# Side-chain changes in a nanobody against an archaeal DUF3850 domain-containing protein

Target, a DUF3850 domain-containing protein: MIIHELKTVNPYFNDIWNRIKNFDVRLNDRDFKVNDYVLLREFDPTTLNKYLFREILCRIYYIFKDSKFLKKNIIIIGIHIIEKVRLK

Starting nanobody, numbered sequentially like the target: DVQLVESGGGLVQAGGSLGLSCAASGTTPKRSFMGWYRQAPGKQREMVATSYNEGYINYADSAKGRFTISRDNAKNTVYLQMNSLKPEDTAVYYCNYEALRPGRRPEQYWGQGTQVTVSS

Co-folded model of the target and the binder:
């Protein structure tokens, strides 16, 4: 079992938090597999350049990659929420 | 310091049952995984069963319907009840603890392992 830590910026973090979307699009920079866990950590890449105070633990249920409809090295992971956490 | 001590391994006939336990210290039940992995000779270590906190349980396909993970948080112990054992379940079984900490990478801790041997 592997837990992938992922910096996740808004609005995408908030859309997953509110269950508006159930997937994440990102660089395929590690060995993502179905049934792996992802820890989405809310991140501000601009003014604060630091992690904020929400996290989402998810499990990968689907992987879409290596398609002509995607730029090279892009992956889409289908995720379902296990736990939403406010750190403060 | 995190310590994990497995017990309950042994030799059992195919179709039999065996209960494993892992006594943990220095762990917390919140925001953490506890579980069981196994490694047979010449194979990679694989997940058998994990529990996140007290409620989210995940079984490997090979374990579903035969194995049951449970926790006793008062004793800080995790258990694996293994029923209908097969020769292919023969492996060293490892207790695992993994904590999610704010601002830090998740950290994994392992026990020393307990041998389970299933004879045909």
């Amino acid at each position: 079992m592997i837990i992938h830590e992922l910096k996740t910026v808004n609005p995408y973090f908030n859309d997953i938090w509110n269950r508006i979307k159930n997937f994440d699009v990102r660089l395929n920079d590690r060995d993502f597999k179905v049934n792996d866990y992802v820890l989405l950590r809310e991140f501000d890449p601009t003014t604060l350049n630091k992690y904020l105070f929400r996290e989402i633990l998810c499990r990968i249920y689907y992987i879409f990659k290596d398609s002509k409809f995607l730029k090279k090295n892009i992956i889409i992971i289908g995720i379902h929420i296990i736990e939403k956490v406010r750190l403060k | 310091d995190v310590q994990l001590v497995e017990s309950g391994g042994g030799l059992v006939q195919a179709g039999g049952s065996l209960g494993l336990s892992c006594a943990a210290s220095g762990t917390t039940p919140k925001r953490s995984f506890m579980g069981w992995y196994r490694q047979a000779p010449g194979k990679q270590r694989e997940m058998v069963a994990t529990s996140y906190n007290e409620g989210y349980i995940n079984y490997a396909d090979s374990a579903k319907g035969r194995f049951t993970i449970s926790r006793d948080n008062a004793k800080n112990t995790v258990y694996l009840q293994m029923n209908s054992l097969k020769p292919e379940d023969t492996a060293v079984y490892y207790c695992n603890y993994e904590a999610l900490r704010p601002g830090r990478r998740p950290e994994q801790y392992w026990g020393q392992g307990t041998q389970v041997t299933v004879s045909s």

All structures and binding outcomes here were computed, and none was tested experimentally.

## CDR2 and the flanking loops

In round 1, the nanobody changes Y52F and N58E together brought a large predicted loss in complex formation. Y52 had rested against target L57, I82 and E83 and hydrogen-bonded to E83, while N58 had hydrogen-bonded to target Y37 and R59. The variant could not be placed reliably. Either the missing hydroxyl or the new charge may have been responsible.

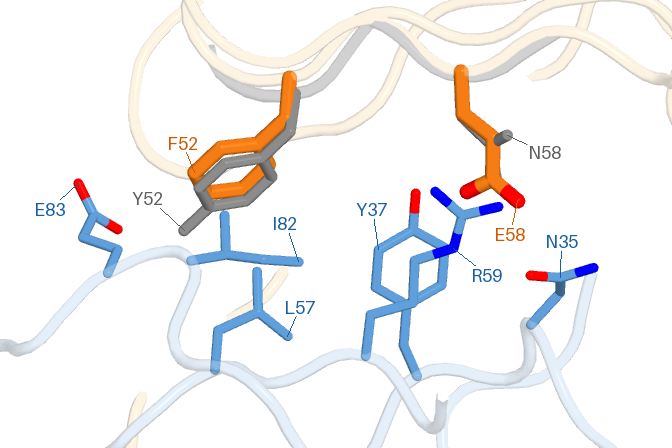
Y52F and N58E overlaid on the parent's pose near target Y37, R59 and E83, with old side chains gray, new ones orange and target residues blue. The close-ups each come from a single predicted structure, whose polar contacts are dashed; the discussion ignores those that don't recur across predictions.

In round 2, P106Y was predicted to leave binding about the same, and the parent was retained. Proline had touched target I3 and E5, whereas tyrosine touched only I3. Nanobody F33 and Y56 also lost some contacts, so the larger ring was accommodated without evident benefit.

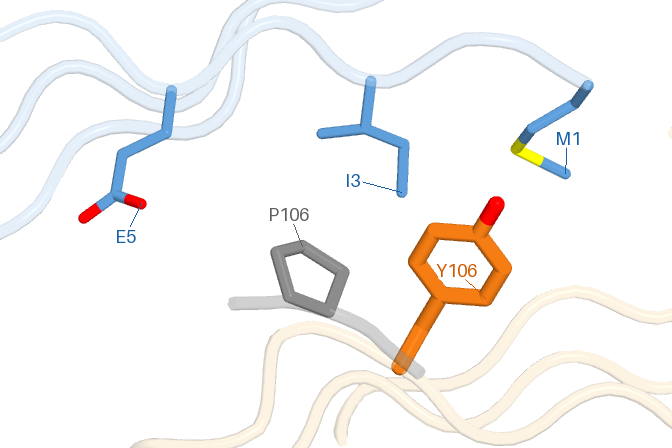
P106Y beside target M1, I3 and E5.

Against the parent, R31V in round 3 was predicted to give a much poorer binder. This CDR1 arginine had formed a salt bridge with target E55 and leaned on V85. Valine, short and uncharged, could not supply that bridge, which may explain why no dependable complex emerged.

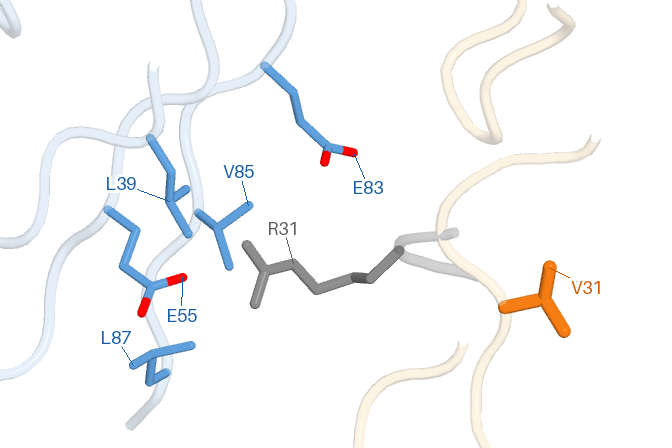
R31V overlaid on the parent's pose near target E55, E83 and V85.

## The CDR3 tip and the CDR2 turn

The P102Q mutant of round 4 was expected to bind less avidly than the parent. The CDR3 proline had lain against target L87, and with glutamine the binding mode became uncertain. Proline probably provided both a nonpolar surface and a restraint on the loop.

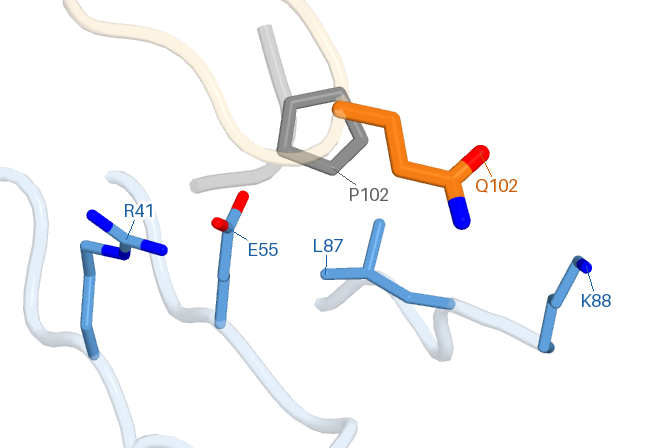
P102Q near target R41, E55 and L87.

For G103Y in round 5, the predicted binding outlook was strongly positive. Glycine had only grazed target R41. Tyrosine settled against target Y51 and L87 and hydrogen-bonded to the backbone of L52, suggesting that its ring and hydroxyl both suited a previously unused patch. Nanobody T50 and L100 also gained contacts with target M1 and L39, respectively. This variant became the parent.

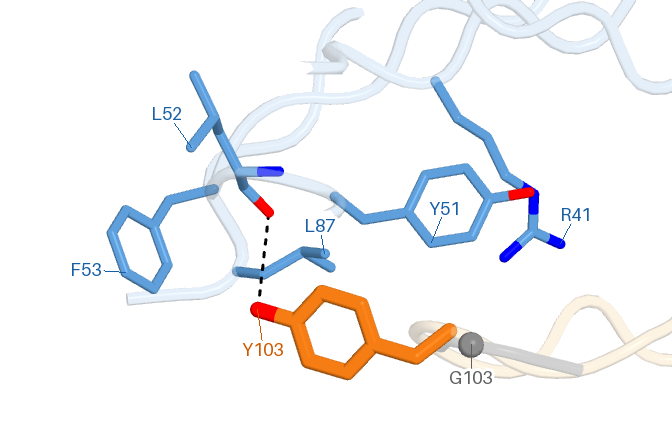
G103Y among target Y51, L52, F53 and L87.

Predicted binding deteriorated sharply after E54Q in round 6. This CDR2 glutamate had made no persistent contact with the target, yet the amide version yielded no reliable complex. The contacts did not explain the result.

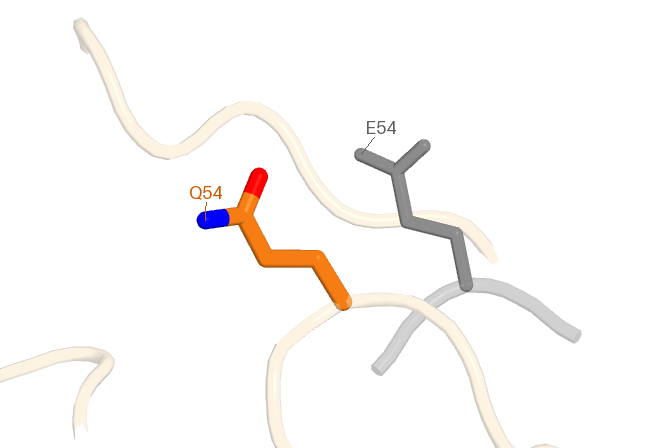
E54Q, with no target residue close enough to be drawn.

In round 7, R101Y caused a large predicted loss in complex formation, leaving the nanobody's placement unresolved. R101 had hydrogen-bonded to target R41 through the backbone, which tyrosine could in principle also do. An indirect effect on CDR3 shape or charge was therefore possible.

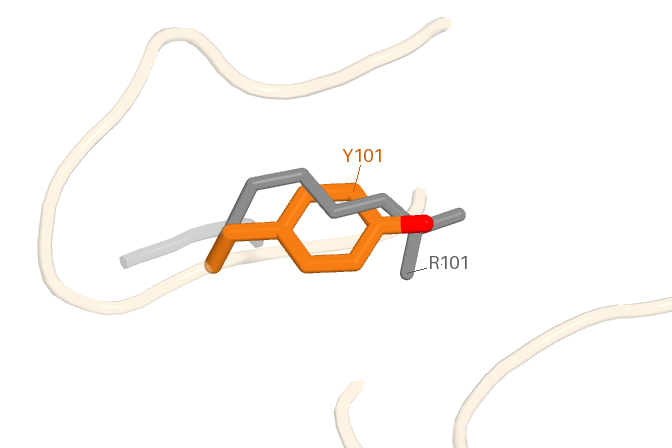
R101Y overlaid on the parent's pose, with no target residue close enough to be drawn.

## Contacts along the target strands

In round 8, Y56R was predicted to weaken binding greatly. The CDR2 tyrosine had covered target Y37, R59 and I82 and hydrogen-bonded to R59. Arginine gave no credible complex, plausibly because it removed the ring and brought a positive charge close to target R59.

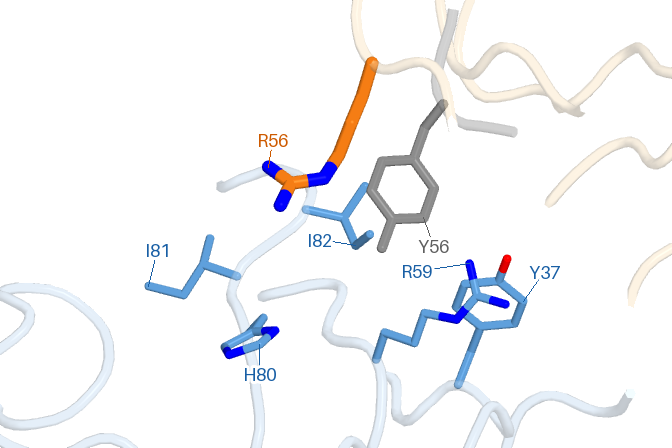
Y56R near target Y37, R59 and I82.

Against the parent, R31W with R101E in round 9 was predicted to make a far poorer binder, with no settled orientation. R31 had by then bridged both target E55 and E83 while touching V85, and R101 had kept its backbone bond to target R41. Losing the salt bridges was a plausible cause, but earlier replacements at each position had been costly, so neither change could be singled out.

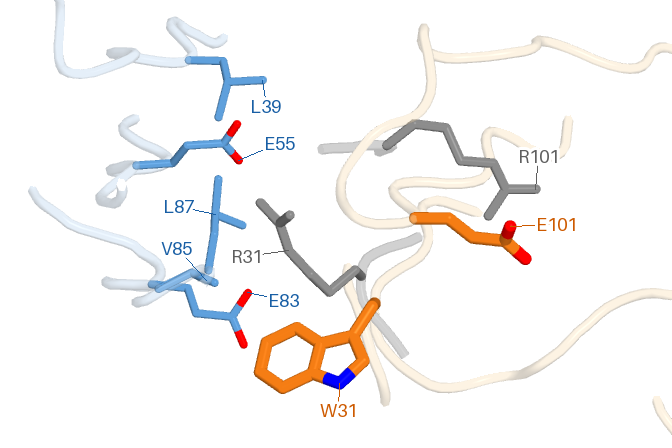
R31W and R101E overlaid on the parent's pose, with target E55, E83 and V85.

The Y52W mutant of round 10 was expected to bind much less avidly than the parent. Tryptophan preserved the contacts with target L57, I82 and E83, including the hydrogen bond. Elsewhere, nanobody R31 lost target V85, nanobody Y37 lost its bond to the target M1 backbone, and T50 exchanged its M1 contact for a bond to target Y37. The bulkier ring may have shifted the wider interface.

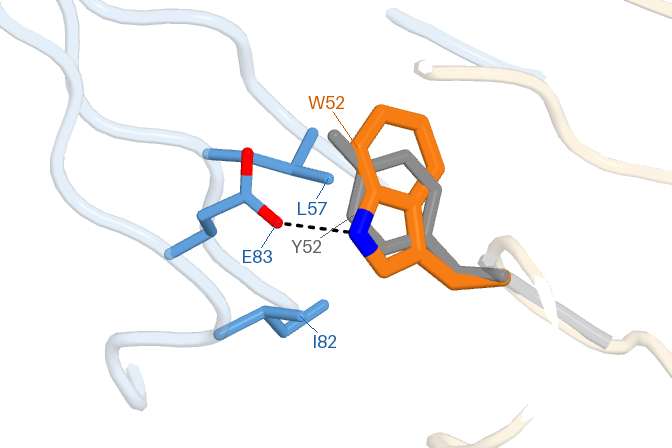
Y52W against target L57, I82 and E83.

For L100M in round 11, the modelled binding outlook was strongly negative. The CDR3 leucine had nestled against target L39 and L57, but the methionine variant lacked a trustworthy fit. Since both side chains are hydrophobic, leucine's branched shape may have mattered.

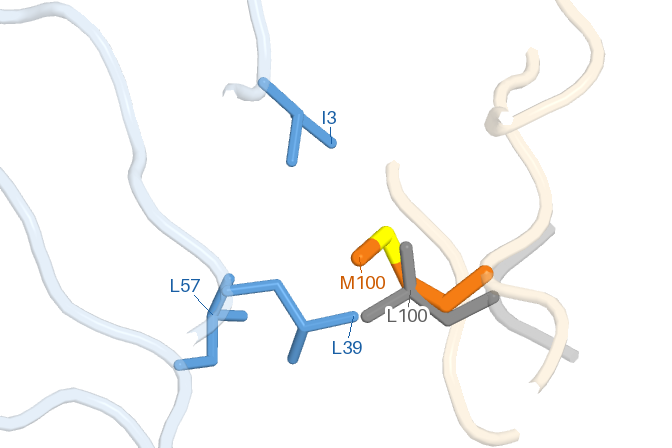
L100M near target I3, L39 and L57.

Computed binding fell steeply after T50V in round 12, and no convincing complex remained. The CDR2 threonine had touched target M1. Valine has nearly the same shape but no hydroxyl, which suggested a role for that group, although it made no hydrogen bond to the target in this parent.

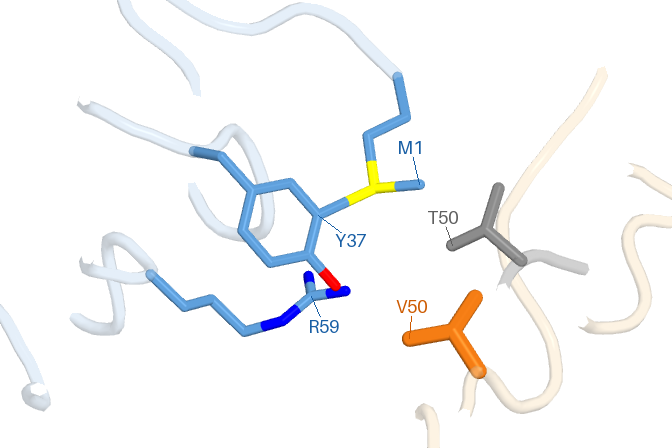
T50V near target M1, Y37 and R59.

## The interface rim and the target's N-terminal region

In round 13, R105L produced a large predicted loss in complex formation. The CDR3 arginine had only brushed target E5, so direct contacts did little to explain why the leucine variant could not be positioned with confidence.

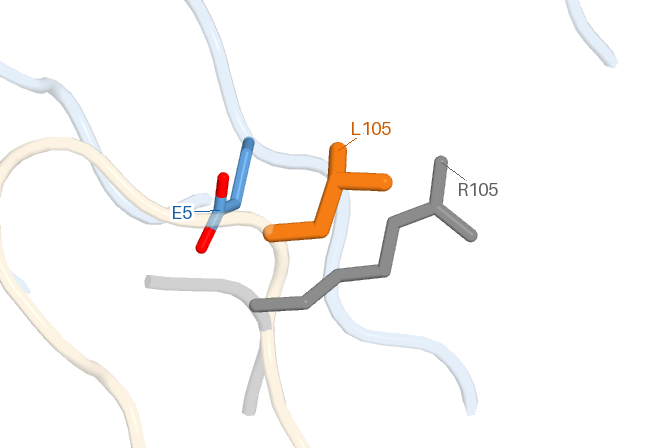
R105L beside target E5.

In round 14, N58Q with R105P was predicted to strengthen binding. N58 had hydrogen-bonded to target Y37 and R59 and lain against R59. The longer glutamine kept the Y37 bond but traded R59 for target N35, touching it and bonding to its backbone. P105 merely skimmed target E5 and R41, though it may have stiffened CDR3. Their separate contributions were unknown, and both changes entered the parent.

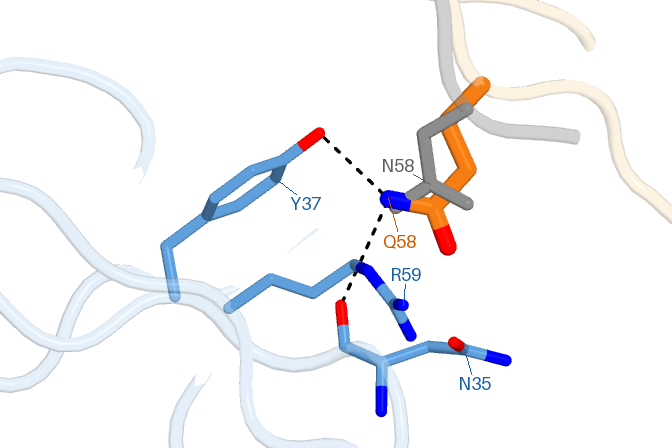
N58Q near target N35, Y37 and R59.

Against this parent, Y52L with E98A in round 15 was predicted to give a poorer binder. Leucine still touched target L57 and E83 but lost I82 and the E83 hydrogen bond. At CDR3 position 98, alanine met target M1 where glutamate had met I3. Nanobody N53 also lost its bond to E83, and L100 its contact with target L39. New bonds from T50 to target Y37, and from N96 and Q108 to the M1 backbone, apparently did not compensate. Neither change was tested alone.

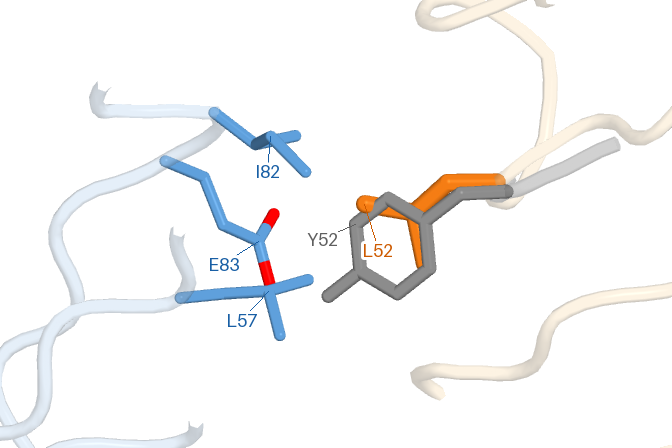
Y52L against target L57, I82 and E83.

The F33M mutant of round 16 was expected to bind far less avidly than the parent, and its position on the target was indeterminate. This CDR1 phenylalanine had spanned target M1, I3, Y37 and L57. A flexible methionine probably could not fill that broad hydrophobic site as the flat ring had.

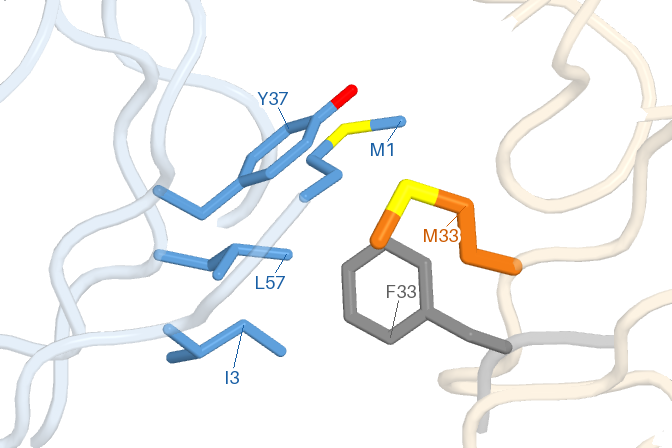
F33M among target M1, I3, Y37 and L57.

For E98V in round 17, the predicted binding outlook was positive, and the change was kept. Glutamate had touched only target I3, whereas valine engaged both M1 and I3, plausibly a better match for these nonpolar residues. Nanobody T50 gained a hydrogen bond to target Y37, and Q108 came against M1 and bonded to its backbone.

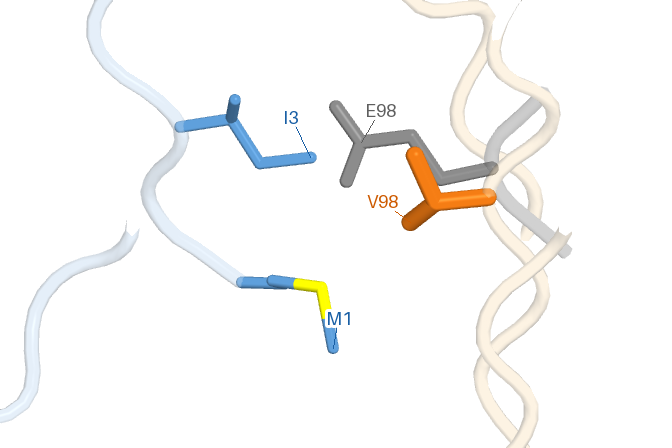
E98V beside target M1 and I3.

## The overall interface

The best design carried N58Q, E98V, G103Y and R105P. Its complex was modelled with confidence, and it was predicted to bind far better than the starting nanobody.

Final sequence: DVQLVESGGGLVQAGGSLGLSCAASGTTPKRSFMGWYRQAPGKQREMVATSYNEGYIQYADSAKGRFTISRDNAKNTVYLQMNSLKPEDTAVYYCNYVALRPYRPPEQYWGQGTQVTVSS

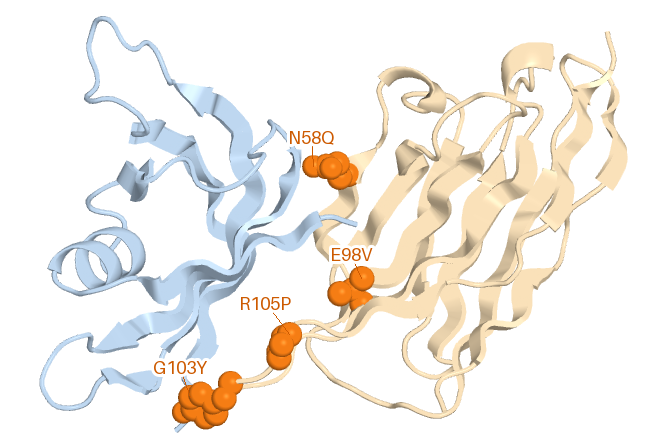
The final complex, with the target pale blue, the nanobody pale orange and side chains that differ from the start as orange spheres.

The predictions favored close hydrophobic coverage of target M1, I3, Y37 and L57, supplied by the nanobody's aromatic F33 and branched V98 and L100. Nanobody Y37 and Q108 bonded to the target M1 backbone, and the small, polar T50 to target Y37. Tyrosine suited nanobody position 103, against target Y51, L52 and L87, and positions 52 and 56, where it combined ring contacts with bonds to target E83 and R59. Target E55 and E83 were well served by arginine at position 31, and target L87 by proline at 102. Q58 and P105 were supported only as a pair.

The predictions disfavored removing the charge at nanobody position 31, placing arginine at 56, enlarging the ring at 52, removing the hydroxyl at 50, and substituting methionine at 33 or 100. They also warned against treating residues with little side-chain contact as free to vary, since E54Q, R101Y and R105L each carried a large modelled penalty.